The starting design is a 90-residue minibinder that lays two helices against transcription elongation factor GreA from Arachnia propionica.

Target sequence: MSETHSETVWLTQEAHDALEAELNHLKTVGRPEVSARIASAREEGDLSENGGYHAAREEQGQMEGRIRQLEHLLRTAQVGEATGAPDEVTPGRIVTVAFDGDADDTDTFLLGSREILGTDSSVDHAVSPQSPLGAAVLGRRVGDDVSYEAPNGRTLTVRIIKVSS

Starting binder: QKRTYTILLTAKEQKEFKKKLRILLIKLEDPEYRKRAKFYKISFKGKTYEFKDLKEFFDFYMGFKEAIRKKKEELEKNEDEKYEFRFRVR

Backbone model:
């Protein structure tokens, strides 16, 4: 029985599979390739090739960081399909809201983690279900008016305009 | 104590800027993103706006939205004309 709780990231099956493929590629292709470039840079003489060696080391660090991030994410994430009524705001769905009763002041986002954005080019940002906006709209339906507290303590109001998959 | 902003944009540019600000505001709702950010900066059309904290950024965003609302009828007349959005925060 776990005594600790960590924030749970929700992934679609598609997003999970894409991230798993990325991790496997980094481990089987990326890691050996960067290691070979580092070894080659050292063999060519370290006095004259400092820039190439440093660039390869920086790439290695960034890649190893990404590998650790992916391993953690895939280990702890929950995977599933969007469920609920077609017009209900649930994780994995694309949601459009209108701010402050203004039909011209809208925002469209994926309700979920930023990692999912790589699978849907029609949406340019994600809103976490644990964020103030995300938590407020979760479970609501098209046509609902929802209020939530902005970061500075003031109340914002949104209306659910559209939900899609 | 008061800050006055004057921003000169076309109707199209103000929509783009408002969306950029809204995306940043939504990112700032994420506690992990806030832990990494020390200053809040946004650049648009060659100008950089810097905010010391979330309150300052949010007040700027709401002031800009209010200025847009006050000019709604004017903005519908000519999309290519530059309009002055002036507002005070705090």
């Amino acid at each position: 029985m776990s005594e600790t709780h960590s924030e749970t990231v929700w992934l679609t099956q598609e997003a999970h599979d894409a991230l798993e493929a990325e991790l496997n590629h980094l481990k089987t292709v990326g890691r050996p390739e960067v290691s070979a470039r580092i070894a080659s840079a050292r063999e060519e003489g370290d006095l004259s090739e400092n820039g190439g060696y440093h660039a390869a080391r920086e790439e290695q660090g960034q890649m190893e960081g990404r590998i650790r991030q992916l391993e953690h994410l895939l280990r702890t994430a929950q995977v599933g399909e969007a469920t609920g009524a077609p017009d209900e705001v649930t994780p994995g769905r694309i949601v459009t809201v209108a701010f402050d009763g203004d039909a011209d002041d809208t925002d469209t986002f994926l309700l979920g983690s930023r990692e999912i954005l790589g699978t849907d080019s029609s949406v340019d940002h994600a809103v976490s279900p644990q964020s103030p906006l995300g938590a407020a709209v979760l479970g609501r339906r098209v046509g609902d008016d929802v209020s939530y507290e902005a970061p500075n303590g003031r109340t914002l109001t949104v209306r659910i305009i559209k939900v899609s998959s | 104590q008061k800050r006055t902003y004057t921003i000169l944009l076309t109707a199209k540019e103000q929509k783009e800027f408002k969306k950029k600000l809204r995306i940043l505001l939504i990112k700032l709702e994420d506690p992990e993103y806030r832990k990494r950010a020390k200053f809040y900066k946004i650049s648009f059309k060659g100008k950089t706006y810097e905010f010391k904290d979330l309150k300052e950024f949010f007040d700027f965003y709401m002031g800009f939205k209010e200025a847009i609302r006050k000019k709604k009828e004017e903005l519908e007349k000519n999309e290519d004309e530059k309009y002055e959005f002036r507002f005070r925060v705090r």

Every structure and binding outcome here is a computed prediction, with no measurement behind it.

On the binder's first helix, K18, K19 and R22 form salt bridges with target aspartates, while I23, L25, I26 and E29 rest on a less charged surface that includes the target's H125, V127 and P151. On the second helix, F58 sits against the target's A150, N152, R154 and L156, and K65 and K72 pair with aspartates. Throughout, residues numbered above 90 are the target's and the rest are the binder's. Each trial is made in, and compared with, the best design so far, called the baseline.

## Trial 1: K72R

K72, on the second helix, forms a salt bridge with the target's D104. With arginine here, the design is predicted to be a better binder, and it becomes the baseline. R72 lies against D104 and pairs with D102 as well, while a few contacts elsewhere rearrange. Arginine's broad guanidinium group probably suits these clustered carboxylates better than lysine's amine.

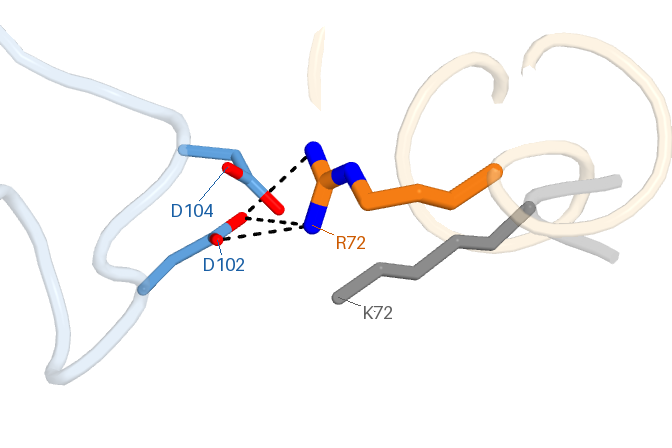
K72R beside the target's D102 and D104, with the old side chain in gray, the new one in orange and target residues in blue. Here and below, any dashes link polar atoms that lie close in one sampled model; the text counts only contacts that most of the models share.

## Trial 2: D30P and K65P

Loop residue D30 grazes the target's R114, and K65, in the second helix, pairs with D105. The double proline variant is predicted to bind far less tightly, so the baseline stays. No reliable pose emerges. Proline at 65 removes a charge and probably disrupts the helix, though either swap could contribute.

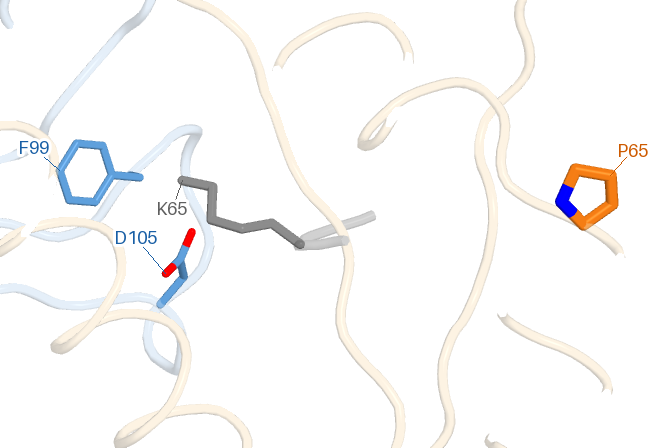
K65P near the target's F99 and D105, with the variant laid onto the earlier design's pose.

## Trial 3: D59K

D59, on the second helix, hydrogen-bonds to the target's N152. Placing lysine here leaves predicted binding about where it was, and the swap is not kept. K59 finds no lasting partner, and the binder's K55 loses touch with N152. A charge better suited to this acidic target may offset those losses.

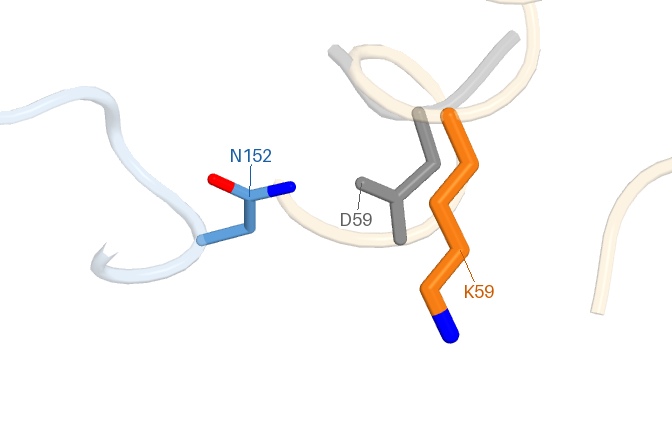
D59K beside the target's N152.

## Trial 4: D59N

The same aspartate, bonded to the target's N152, now becomes its neutral amide. D59N improves predicted binding and joins the baseline. N59 keeps the hydrogen bond, although I26 slips off the target's H125. Read alongside D59K, this suggests a benefit from shedding the negative charge while preserving the bond.

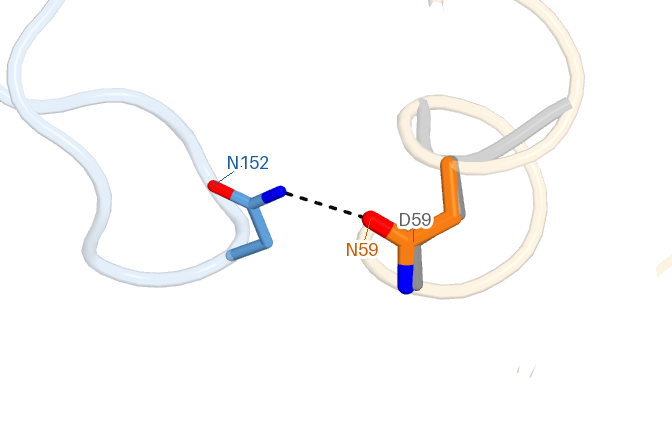
D59N beside the target's N152.

## Trial 5: F58L and R69K

On the second helix, F58 nestles against the target's A150, P151, N152 and L156, while R69 only brushes D102. The prediction is a much worse binder, and neither swap is kept. The variant cannot be placed on the target with confidence. Losing the aromatic ring is the likelier cause, given how much it touches, but the pair does not isolate it.

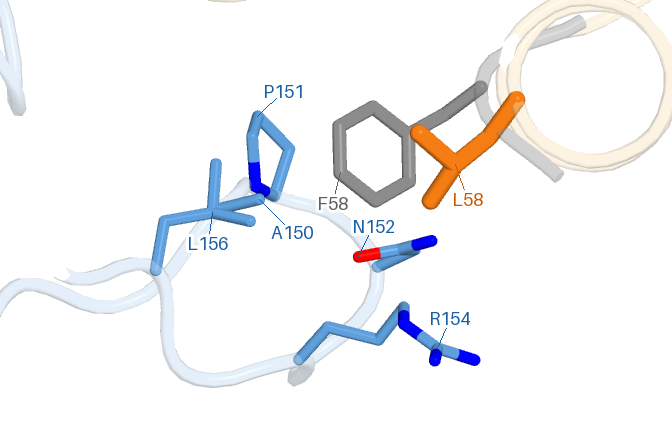
F58L among the target's A150, P151, N152, R154 and L156.

## Trial 6: K55N

K55, on the second helix, leans on the target's N152. The K55N variant is expected to bind about as tightly as the baseline, which stays. N55 hydrogen-bonds to N152, but N59 stops doing so, and L25 gains contact with P151 as F58 loses it. These exchanges seem to cancel.

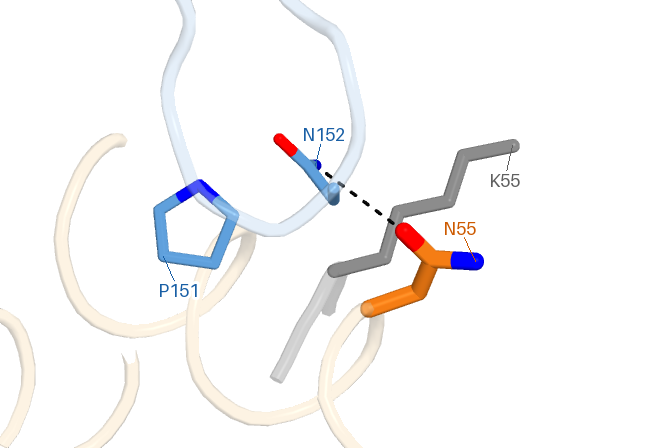
K55N beside the target's P151 and N152.

## Trial 7: F58V and K65G

Both swaps shorten second-helix side chains: F58 covers the target's patch around P151, and K65 pairs with D105. Together they shift predicted binding unfavorably and are dropped. V58 reaches P151 and N152 but not A150 or L156, and G65 holds no stable contact. New contacts from the binder's M62 and E66 around the target's R154 apparently cannot make up for the lost ring and charge.

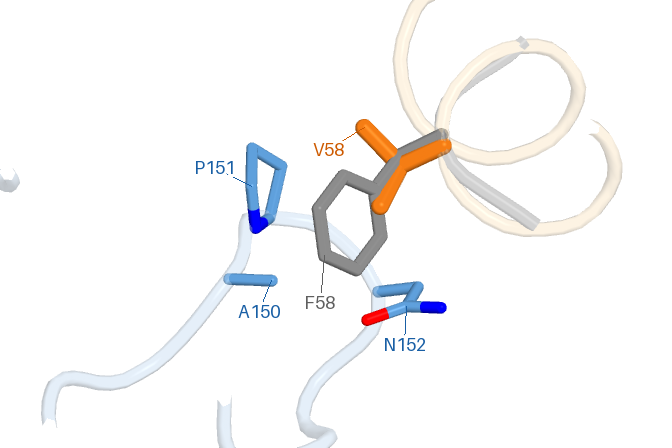
F58V near the target's A150, P151 and N152, with the old binder laid onto the new pose.

## Trial 8: L25R

L25, on the first helix, makes only glancing contact with the target's P151. L25R greatly weakens predicted binding and is discarded. There is no dependable pose to interpret, but the neighborhood is largely nonpolar and probably accommodates a long, charged side chain poorly.

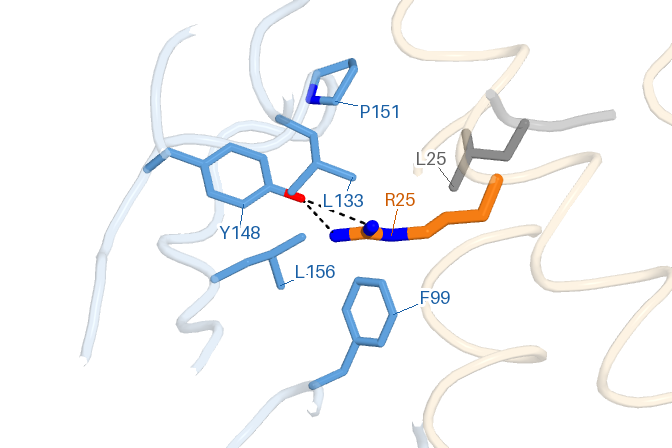
L25R with the target's F99, L133, Y148, P151 and L156.

## Trial 9: E76R

E76, one helical turn beyond R72, has no consistent contact with the target. Reversing its charge gives a better predicted binder and a new baseline. R76 just reaches the target's D104, and I26 regains H125. So light a touch suggests that the gain is mostly electrostatic, with attraction replacing repulsion near the aspartates.

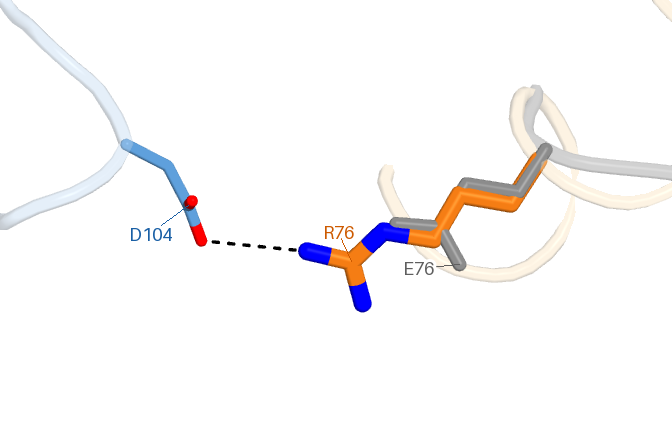
E76R near the target's D104, with the old binder laid onto the new pose.

## Trial 10: M62L

M62, on the second helix, lightly touches the target's D100 and L156. The leucine variant is modelled as binding less tightly and is set aside. L62 skims N152 and R154 instead. These faint contacts explain little, though flexible, unbranched methionine may fit the space better.

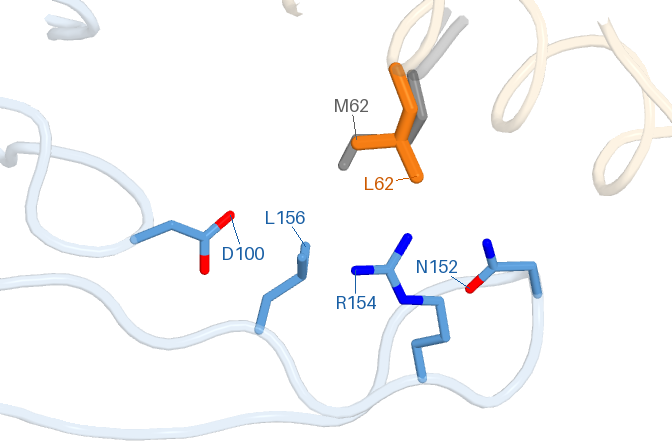
M62L among the target's D100, N152, R154 and L156.

## Trial 11: M62K and R69K

M62 grazes the target's D100 and L156, and R69, on the same helix, grazes D102. Lysines at both positions shift computed binding sharply for the worse, so the baseline holds. K62 has no settled partner, K69 still brushes D102, and the pose moves, costing contacts with H125, P151 and N152. A charge beside nonpolar L156 may be responsible, but R69K is not tested alone.

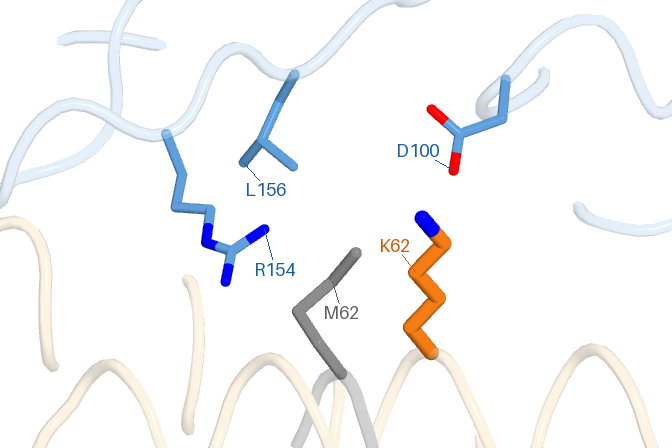
M62K near the target's D100, R154 and L156.

## Trial 12: K18R and R72K

K18, on the first helix, pairs with the target's D105, and R72, on the second, with D102 and D104. Exchanging their identities strongly weakens predicted binding, and neither swap is kept. Both new residues retain the old partners, so the contacts do not explain the drop. It agrees with the earlier preference for arginine at 72, although K18R may share the blame.

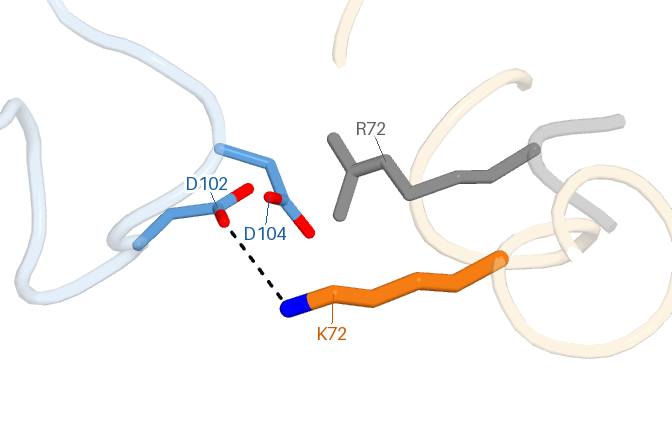
R72K beside the target's D102 and D104.

## Trial 13: K27R and R34A

K27, on the first helix, is just within reach of the target's R114, while loop residue R34 has no regular target contact. The pair yields a better predicted binder, and both swaps enter the baseline. A34 stays clear of the target, and R27 sits close to R114, where like charges should repel. The binder's P31 now settles against S131, so a subtle loop adjustment may help, but neither swap can be credited alone.

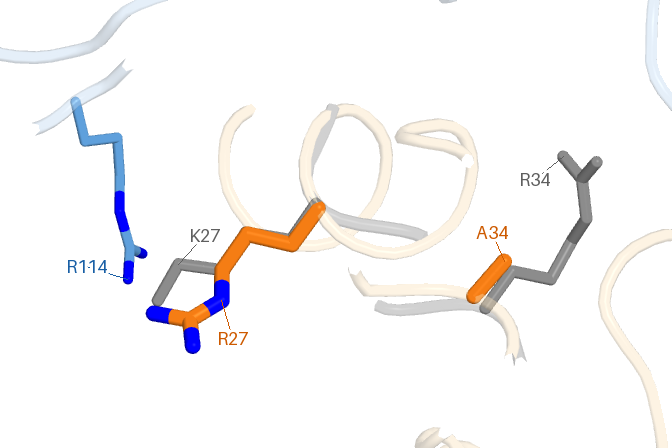
K27R and R34A, with the target's R114.

## Trial 14: R22K

R22, on the first helix, lies against the target's F99 and forms a salt bridge with D107. The lysine variant is predicted to bind much less tightly, and R22 stays. K22 preserves the salt bridge but loses F99. Charge alone seems insufficient here, perhaps because arginine's flat end can also rest against an aromatic ring.

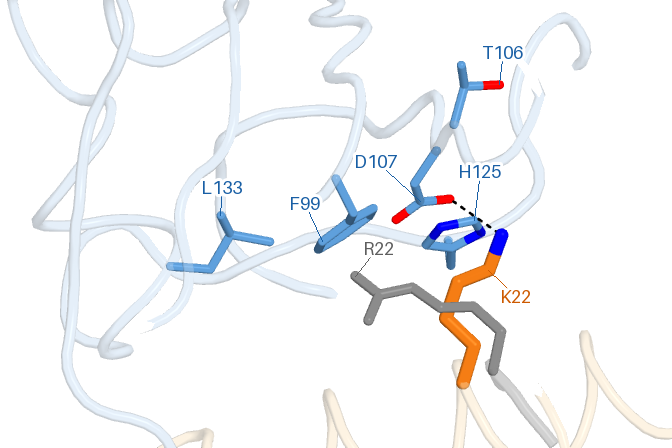
R22K among the target's F99, T106, D107, H125 and L133.

## Trial 15: K18Y

K18 forms a salt bridge from the first helix to the target's D105. Tyrosine in its place leaves modelled binding essentially unchanged and is not carried forward. Y18 lies against D105 and hydrogen-bonds to it, while R22 and K65 gain salt bridges and some packing elsewhere is lost. Neighboring basic residues may compensate for the missing charge.

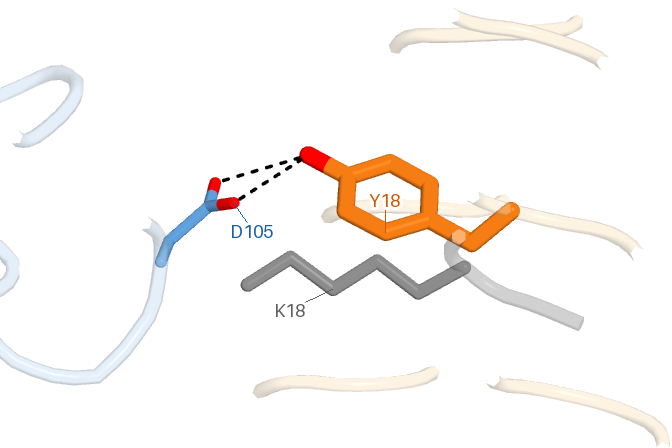
K18Y beside the target's D105.

## Trial 16: I26L

I26, on the first helix, rests on the target's H125 and V127. I26L weakens predicted binding and is dropped. L26 keeps V127 but loses H125, although E29 gains contact with P151. The two side chains are isomers, so the position of the branch probably determines the fit.

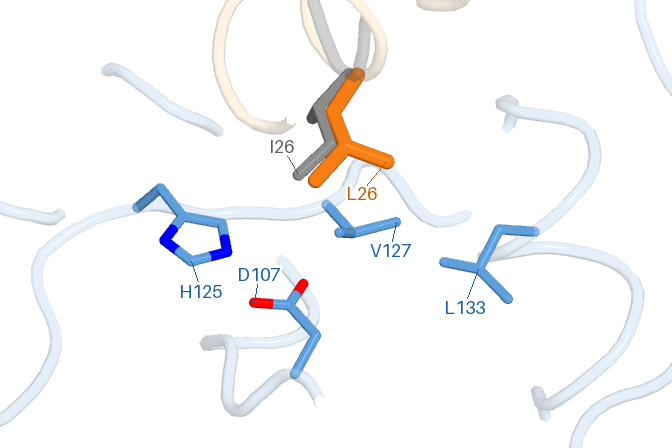
I26L near the target's D107, H125, V127 and L133, with the old binder laid onto the new pose.

## Trial 17: E29W

E29, at the end of the first helix, skims the target's S131, P132 and P151. Tryptophan here makes a far worse predicted binder, and the baseline stands. W29 spreads across P132 and Y148 through P151, but I26 loses H125 and P31 loses S131. The bulky ring may win its contacts by unseating its neighbors.

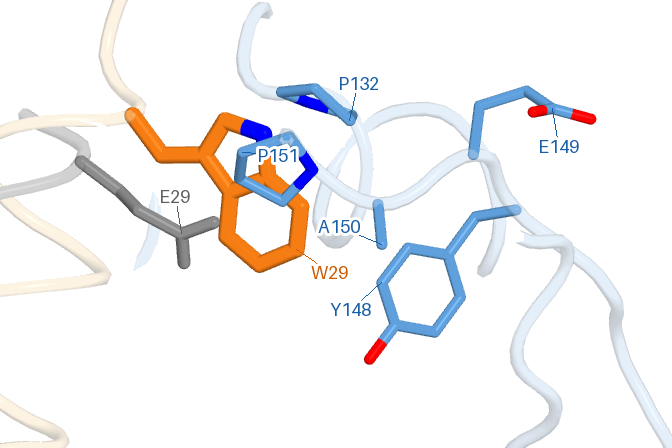
E29W against the target's P132, Y148, E149, A150 and P151.

## Trial 18: E29F

The same glutamate, in light contact with the target's S131, P132 and P151, becomes a smaller aromatic residue. This variant is computed to bind far less tightly than the baseline and is not kept. F29 meets P132, Y148 and P151, while P31 comes away from Q130 and S131. Both rings disturb P31, suggesting that bulk here unsettles the loop, though losing glutamate's polarity could also matter.

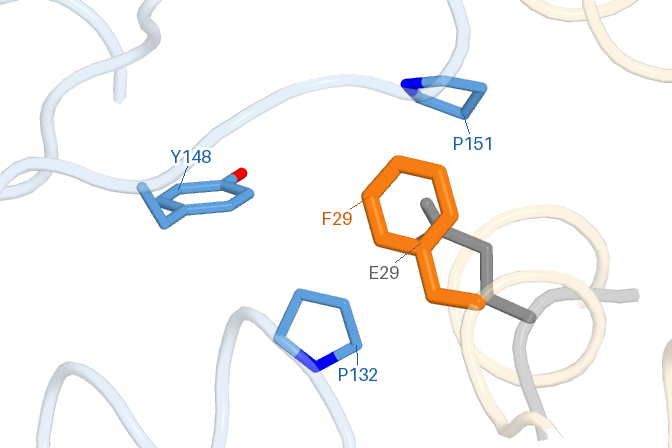
E29F against the target's P132, Y148 and P151.

## The resulting design

The best design carries K27R, R34A, D59N, K72R and E76R. It is predicted to bind far better than the start, with a confidently modelled interface in which R76 forms a salt bridge with the target's D104.

Final binder: QKRTYTILLTAKEQKEFKKKLRILLIRLEDPEYAKRAKFYKISFKGKTYEFKDLKEFFNFYMGFKEAIRKKREELRKNEDEKYEFRFRVR

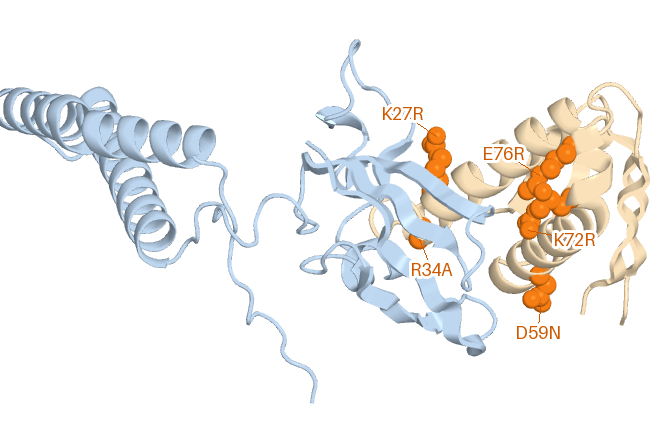
The whole final complex, with the target in pale blue, the binder in pale orange and side chains that differ from the start as orange spheres.

## What this target wants

The predictions favor positive charge facing the target's acidic stretch from D100 to D107. Arginine is preferred at binder positions 22, where it also meets F99, and 72, and it improves on glutamate at 76. K19 and K65 supply further salt bridges, while position 18 accepts lysine or tyrosine.

On the less charged surface, the predictions favor specific shapes: isoleucine at 26 against the target's H125 and V127, methionine at 62 and, judging from paired swaps only, phenylalanine at 58 over the patch around P151. A neutral hydrogen-bonding side chain at 59 suits the target's N152. R27 and A34 are supported only as a pair.

The changes to avoid are arginine at 25, aromatic bulk at 29, and probably lysine at 62 and proline or glycine at 65. Extra contacts do not guarantee better predicted binding, and even swaps as conservative as R22K or I26L can cost the packing that appears to hold this binder in place.